A tyrosine on a short helix, with arginines on either side of it, is the most distinctive residue of this site. The target is a bacterial heavy metal-responsive transcriptional regulator, and the binder is a 64-residue minibinder with two helices. Nobody has measured binding here: structures and outcomes alike are computed predictions.

Target sequence: MTVDAPYTIGGLAKAAGVPTSTVRYYERRGLLRPQARSDGNYRLYSREALARLRFVRSAQTAGFTLSDITLLLRFRDGEAAPCRQVQDLIRARAARVAAQMQQLQEVEGMLRRWLAACRRSERTGKCAVLEGLAAVNPGCCEKT

Starting binder: SERERIIKELQIMIFDTENKIKELFEELENTEDDDEKLEEIFDRLDKNQERKDELLKLLKEVKQ

Co-folded model of the target and the binder:
């Protein structure tokens, strides 16, 4: 007997706002599985699969690894996972987010300074920023 | 310090790997009916996910 599984893979993908290829990748990784098959023709997914897909997407957007997400799903599914382990995962990710924000702030500052330099050399028709970028882009310039 | 430099390098490598994974997911969006191409992208995603896990493990060890 087929349980209530209202979604084909295309329907599930549409409901979650992701490509079908992404759903297939998550299934390959064991993060999703179909509820049933329609007479062996195509996979059918439940509303619970949709909720799970949305959880996986949210966690991945927050920067958790797929290994971390597997652990989080086991906890969400009611397995006895140590709350401390979940806390450690969140704490580690939050620290990485803070570090990434700092790095992006440094890049923003550099871009603002380069834009200012470019505006100052506007009358020459030669952009100092482009010359500086060309000097840096050839690879490692970590000499001094 | 040398430790701080290694941490910074690992953070940059993790960030680059995360960007690669993001690009691969975008490539999946544009590849729906070519099973051979999809499998290639899936393998690249797997490789980059493994790399991210390894880099995060190293980062944790260096910080301790």
């Amino acid at each position: 007997m087929t349980v209530d599984a209202p979604y084909t893979i295309g329907g599930l993908a549409k409901a979650a706002g992701v490509p079908t290829s992404t759903v297939r990748y998550y299934e390959r990784r064991g993060l999703l599985r179909p509820q049933a098959r329609s007479d062996g023709n195509y996979r059918l997914y439940s509303r619970e699969a949709l909720a799970r897909l949305r959880f996986v997407r949210s966690a991945q957007t927050a920067g958790f690894t797929l290994s971390d997400i597997t652990l989080l799903l086991r906890f969400r599914d009611g397995e006895a996972a140590p709350c401390r382990q979940v806390q450690d995962l969140i704490r580690a990710r939050a620290a990485r987010v803070a570090a990434q924000m700092q790095q992006l702030q440094e890049v923003e500052g550099m871009l603002r300074r380069w834009l200012a330099a470019c505006r100052r050399s506007e009358r020459t028709g030669k952009c100092a920023v482009l010359e500086g970028l060309a000097a840096v882009n050839p690879g490692c310039c970590e000499k001094t | 310090s040398e430790r701080e430099r290694i941490i910074k390098e690992l953070q940059i490598m993790i960030f680059d790997t995360e960007n690669k994974i993001k690009e691969l997911f975008e490539e999946l969006e544009n590849t729906e009916d070519d099973d051979e191409k999809l499998e290639e992208i899936f393998d690249r995603l797997d490789k980059n996910q493994e790399r991210k896990d390894e880099l995060l493990k190293l980062l944790k060890e260096v910080k301790q």

Each mutant is made from the reference, the best design so far, and compared with it. The starting binder is the first reference.

## Mutant 1

Binder Leu28 to Thr comes with Asp46 to Tyr. Leu28 rests on target Ser21, while Asp46 hydrogen-bonds to target Tyr25 and forms salt bridges with target Arg28 and Arg29. As long as both changes are included, the binder is predicted to fall far below the reference. It has no reliable placement, plausibly because a bulky neutral ring cannot replace a carboxylate between arginines. Neither change is kept.

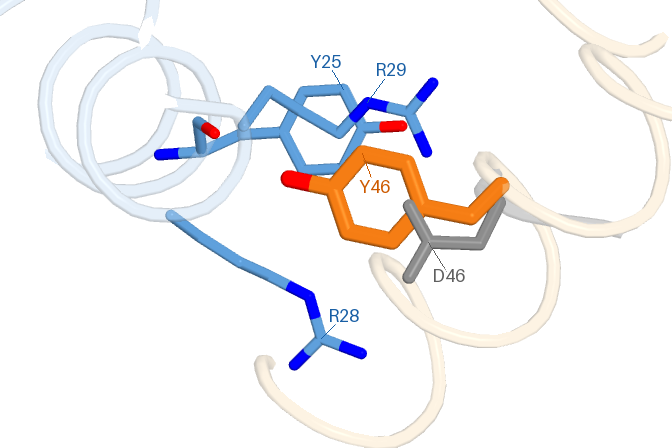
Binder Asp46 to Tyr, laid onto the reference pose, with the old side chain gray, the new one orange, and target Tyr25, Arg28 and Arg29 blue. Here and below, any dashes link polar atoms that lie close in one sampled model; some don't hold up in repeat predictions, and the text doesn't count them.

## Mutant 2

The binder takes Phe42 to Glu and Lys52 to Tyr. Phe42 lies across target Arg24, Tyr25 and Arg28; Lys52 touches target Thr65 and bonds to the Gly63 backbone, close to Arg96. The prediction flags this pair as probably looser than the reference, so it is dropped.

Glu42 still touches target Tyr25 and pairs with Arg28, but binder Asp35, Glu39 and Asp43 lose their salt bridges. Tyr52 keeps only the Thr65 contact. Another acid may simply compete for arginines that already have partners.

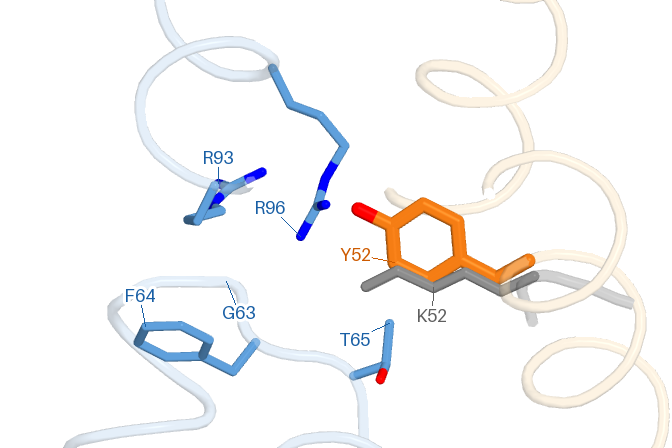
Binder Lys52 to Tyr, near target Gly63, Thr65 and Arg96.

## Mutant 3

Here the binder has Phe25 to His, Glu32 to Lys and Leu56 to Gly. Phe25 nestles among target Thr22, Tyr25, Tyr26 and Gln60, Glu32 grazes the target from the loop, and Leu56 leans on target Arg96. This binder is expected to bind much less avidly than the reference and is set aside. No trustworthy pose emerges. Histidine may be too polar for that niche, and glycine may weaken the second helix.

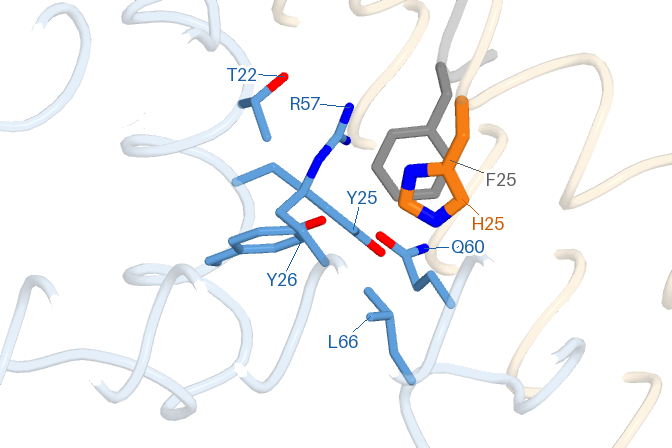
Binder Phe25 to His, among target Thr22, Tyr25, Tyr26 and Gln60.

## Mutant 4

Binder Glu29 to Tyr and Glu32 to Gly accompany Asp46 to Thr. Glu29 touches target Pro19, Glu32 is peripheral, and Asp46 links target Tyr25, Arg28 and Arg29. In summary, predicted binding moves sharply downward, and the reference stands. The docking becomes uncertain; I suspect the missing charge at binder position 46, though that change is not isolated.

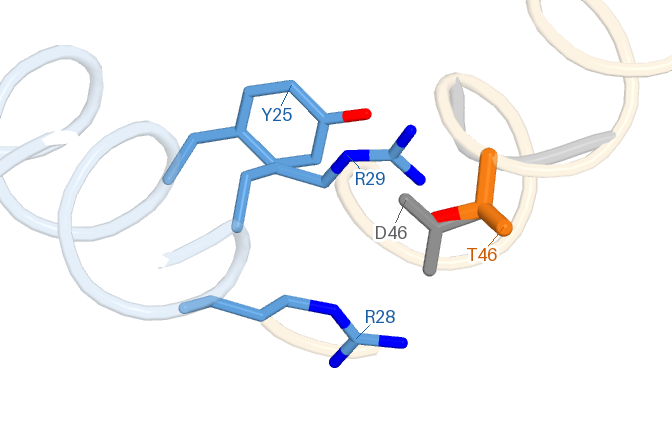
Binder Asp46 to Thr, overlaid on the reference pose beside target Tyr25, Arg28 and Arg29.

## Mutant 5

Binder Phe25 to Tyr adds a hydroxyl to the ring beside target Tyr25 and Tyr26, and Asp35 to Ser replaces a salt-bridge partner of target Arg24. The prediction classes this mutant as strongly affinity-reducing, and it is discarded. With no dependable pose, I can only guess whether the hydroxyl fits poorly or the lost charge matters more.

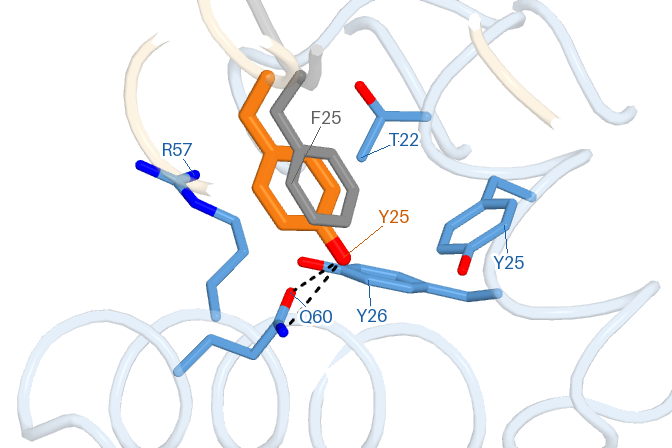
Binder Phe25 to Tyr, with target Thr22, Tyr25, Tyr26 and Gln60.

## Mutant 6

The binder changes are Phe15 to Tyr, Phe25 to Ile and Asp46 to Asn. Phe15 sits against target Gln100, while the other two both contact target Tyr25. Much weaker binding is computed for the trio, which is not kept. The binder finds no convincing position. Isoleucine lacks a flat aromatic face and asparagine lacks a charge, so either could be responsible.

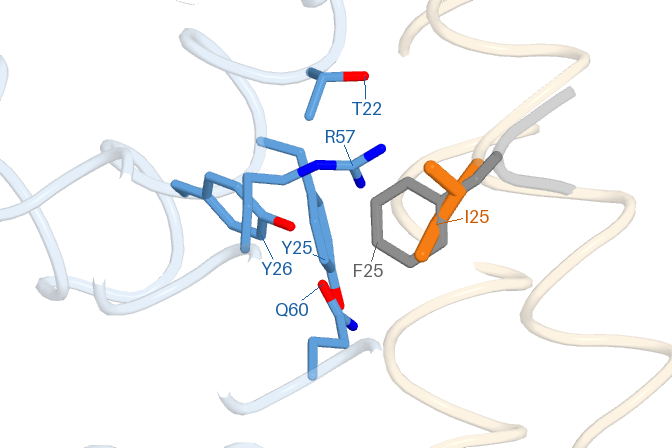
Binder Phe25 to Ile, laid onto the reference pose among target Thr22, Tyr25, Tyr26 and Gln60.

## Mutant 7

Next come binder Lys8 to Thr, Glu39 to Ser and Asp46 to Leu. Lys8 has no lasting target contact, whereas both acids pair with target Arg28. With these changes in place, the binder is predicted to underperform the reference badly, and they are dropped. Its placement is unresolved, probably because the arginine patch loses acidic partners.

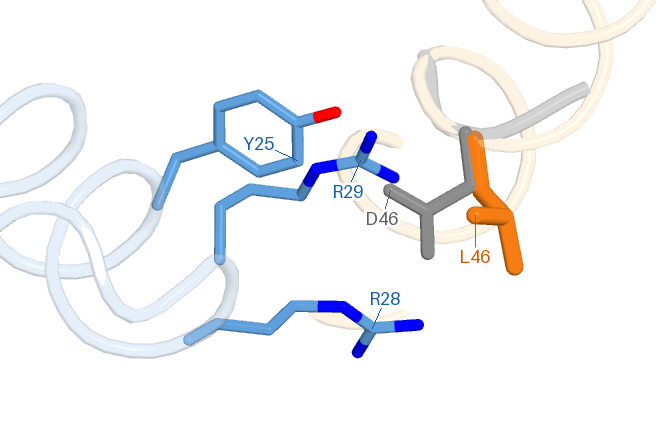
Binder Asp46 to Leu, superposed on the reference pose by target Tyr25, Arg28 and Arg29.

## Mutant 8

Binder Ile12 to Thr is paired with Asp53 to Val. Ile12 only brushes target Gln103; Asp53 hydrogen-bonds to target Thr65 and Ser67. The model marks this mutant as probably looser, leaving the reference in place. Thr12 remains marginal, and Val53 touches Thr65 but makes neither hydrogen bond, which is the likelier cost.

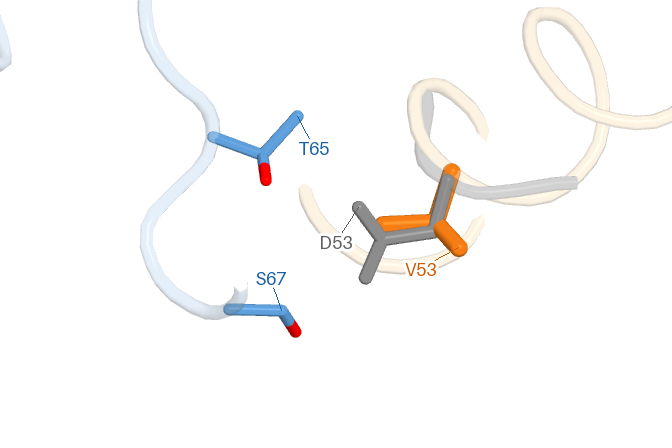
Binder Asp53 to Val, beside target Thr65 and Ser67.

## Mutant 9

Leu38 to Asn and Phe42 to Gln sit a turn apart on the binder's second helix. Leu38 skims target Ser21 and Arg24, and Phe42 covers target Arg24, Tyr25 and Arg28. By the prediction, this binder should bind far less avidly, so neither change stays. No firm pose appears, perhaps because neutral amides offer neither the ring's broad surface nor a compensating salt bridge.

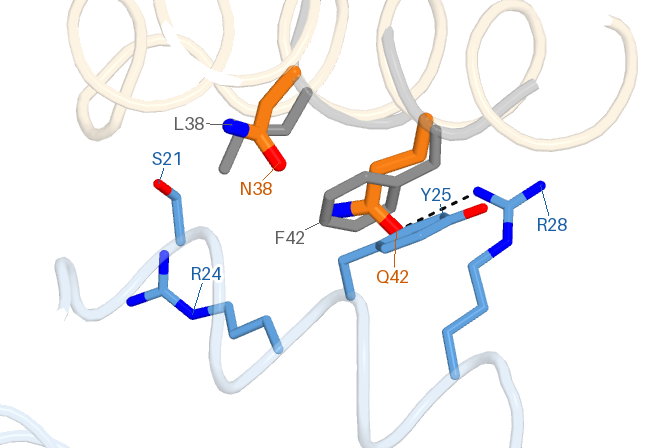
Binder Phe42 to Gln and Leu38 to Asn, facing target Ser21, Arg24, Tyr25 and Arg28.

## Mutant 10

Binder Phe42 to Asn and Asp46 to Ser replace residues that both contact target Tyr25 and Arg28. The direction of predicted binding is steeply down, and the reference holds. The complex is poorly defined; these small neutral side chains presumably give up packing and charge pairing together.

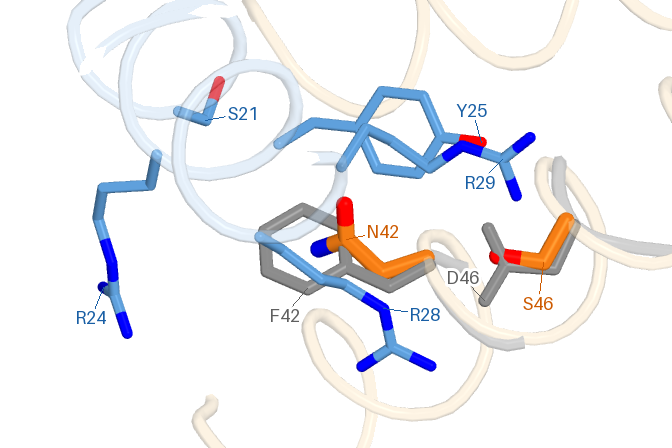
Binder Phe42 to Asn and Asp46 to Ser, laid onto the reference pose with target Arg24, Tyr25, Arg28 and Arg29.

## Mutant 11

The binder receives Glu18 to Arg and Asp43 to Asn. Glu18 hydrogen-bonds to target Gln100, and Asp43 pairs with target Arg28. The computed result is far weaker binding, and both are rejected. Arg18 finds no stable partner, Asn43 holds Arg28 by a hydrogen bond alone, and binder Asp53 loses its bond to target Thr65. Added positive charge likely suits this arginine-rich surface poorly.

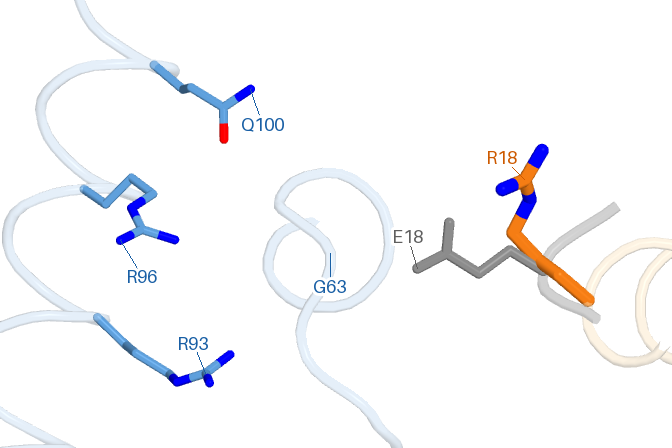
Binder Glu18 to Arg, near target Arg93, Arg96 and Gln100.

## Mutant 12

This binder carries Leu28 to Gln, Thr31 to Ser and Leu56 to Tyr. Leu28 holds target Ser21 through packing and a backbone hydrogen bond, Thr31 just reaches that serine, and Leu56 meets target Arg96. As long as all three are present, predicted binding trails the reference by a wide margin, so none is kept.

Gln28 bonds to target Thr22 and Arg57, and Ser31 makes a backbone bond with Ser21. Tyr56 spreads over target Arg96, Ala99 and Gln100 and bonds to Gln103. These contacts belong to a different pose, however, and do not themselves explain the loss.

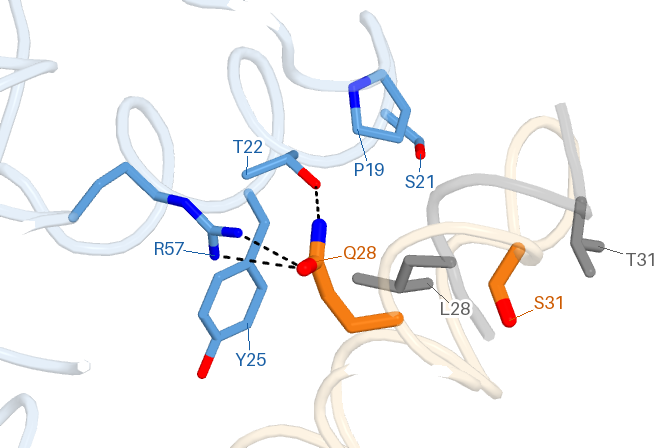
Binder Leu28 to Gln and Thr31 to Ser, with target Ser21, Thr22 and Arg57.

## Mutant 13

The binder takes Gln11 to Tyr, Glu29 to Tyr and Thr31 to Val. Gln11 grazes target Ala99 and Gln103, Glu29 rests on target Pro19, and Thr31 brushes target Ser21. The prediction flags this set as probably tighter, and it becomes the reference.

Tyr11 lies against target Arg96 and Ala99, Tyr29 against Pro19, and Val31 has no persistent contact. Binder Phe15 also gains target Ala99, and binder Leu38 gains target Ser21. Aromatic packing at both ends of the interface may explain the gain, though no single change can be credited.

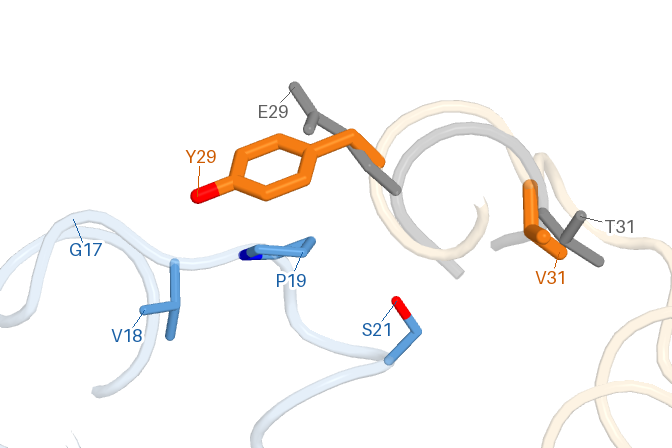
Binder Glu29 to Tyr and Thr31 to Val, near target Pro19 and Ser21.

## Mutant 14

Binder Phe25 to Lys joins Leu28 to Thr and Lys52 to Asn. Phe25 sits by the target tyrosines, Leu28 on target Ser21, and Lys52 on target Thr65 near Arg96. This binder is expected to bind much less avidly, so mutant 13 remains the reference. No credible docking results, and a charge in the phenylalanine's niche is my main suspect.

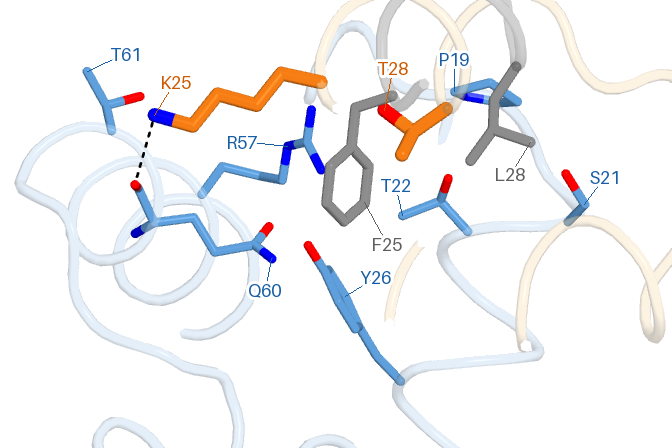
Binder Phe25 to Lys and Leu28 to Thr, with target Ser21, Thr22, Tyr26 and Gln60.

## Mutant 15

Binder Leu38 to Glu comes with Lys52 to Leu. Leu38 now lies against target Ser21 and Arg24, and Lys52 touches target Thr65 near Arg96. In short, predicted binding moves upward, and both changes enter the reference.

Glu38 keeps the packing while adding a hydrogen bond to Ser21 and a salt bridge with Arg24. Leu52 retains Thr65 without putting a positive charge beside Arg96. Elsewhere, binder Phe42 reaches Ser21, while Leu28 loses its backbone bond there and Glu18 loses a salt bridge with target Arg93. Better charge matching at either changed position could account for the gain.

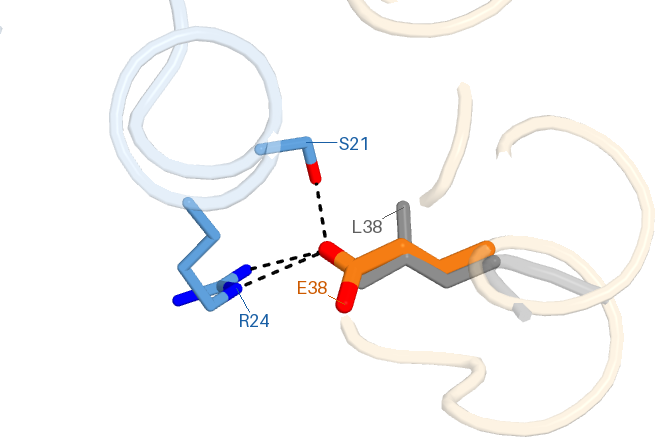
Binder Leu38 to Glu, beside target Ser21 and Arg24.

## Mutant 16

The binder changes are Glu39 to Arg and Leu45 to Met. Glu39 pairs with target Arg28, and Leu45 touches target Tyr25. The prediction classes this mutant as roughly affinity-neutral, and the reference is unchanged. Met45 preserves the tyrosine contact, while Arg39 has no consistent partner. Binder Asp43 and Asp46 may be enough to satisfy Arg28.

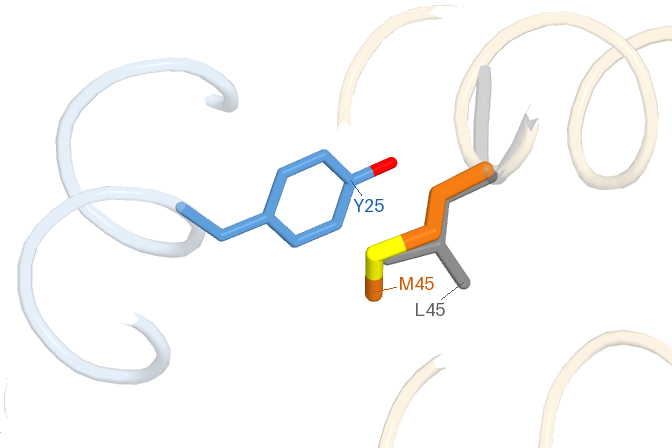
Binder Leu45 to Met, against target Tyr25.

## What the target wants

The best design is mutant 15, predicted to bind far better than the start and with a confidently modelled interface. It carries Gln11 to Tyr, Glu29 to Tyr, Thr31 to Val, Leu38 to Glu and Lys52 to Leu.

Final binder: SERERIIKELYIMIFDTENKIKELFEELYNVEDDDEKEEEIFDRLDKNQERLDELLKLLKEVKQ

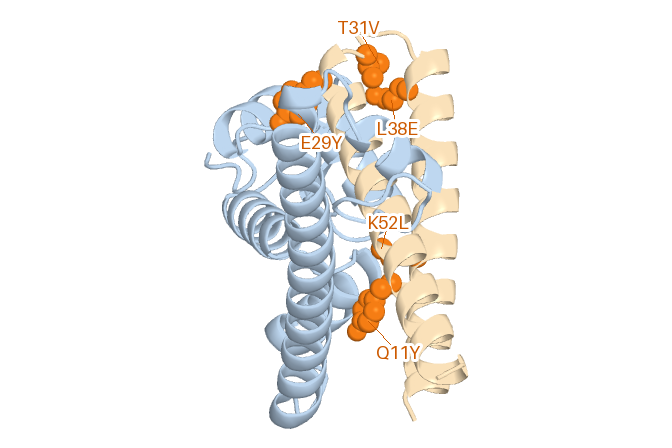
The final complex, with the target pale blue, the binder pale orange and side chains that differ from the start as orange spheres.

The predictions favor surrounding target Tyr25 with binder Phe25, Phe42, Asp46 and a hydrophobic residue such as leucine or methionine at 45. Around that core, they favor binder acids: Glu38 for target Arg24, Asp43 and Asp46 for the Arg28 and Arg29 patch, Glu18 for Arg96, and Asp53 for the Ser67 hydroxyl. Toward the edges, they favor binder tyrosines at 11 and 29 and leucine at 52, while position 39 appears tolerant.

They argue against replacing binder Phe25 or Asp46, even conservatively, making position 42 polar, or putting a positive charge at 18. Since every mutant combines changes, each of these preferences remains an inference.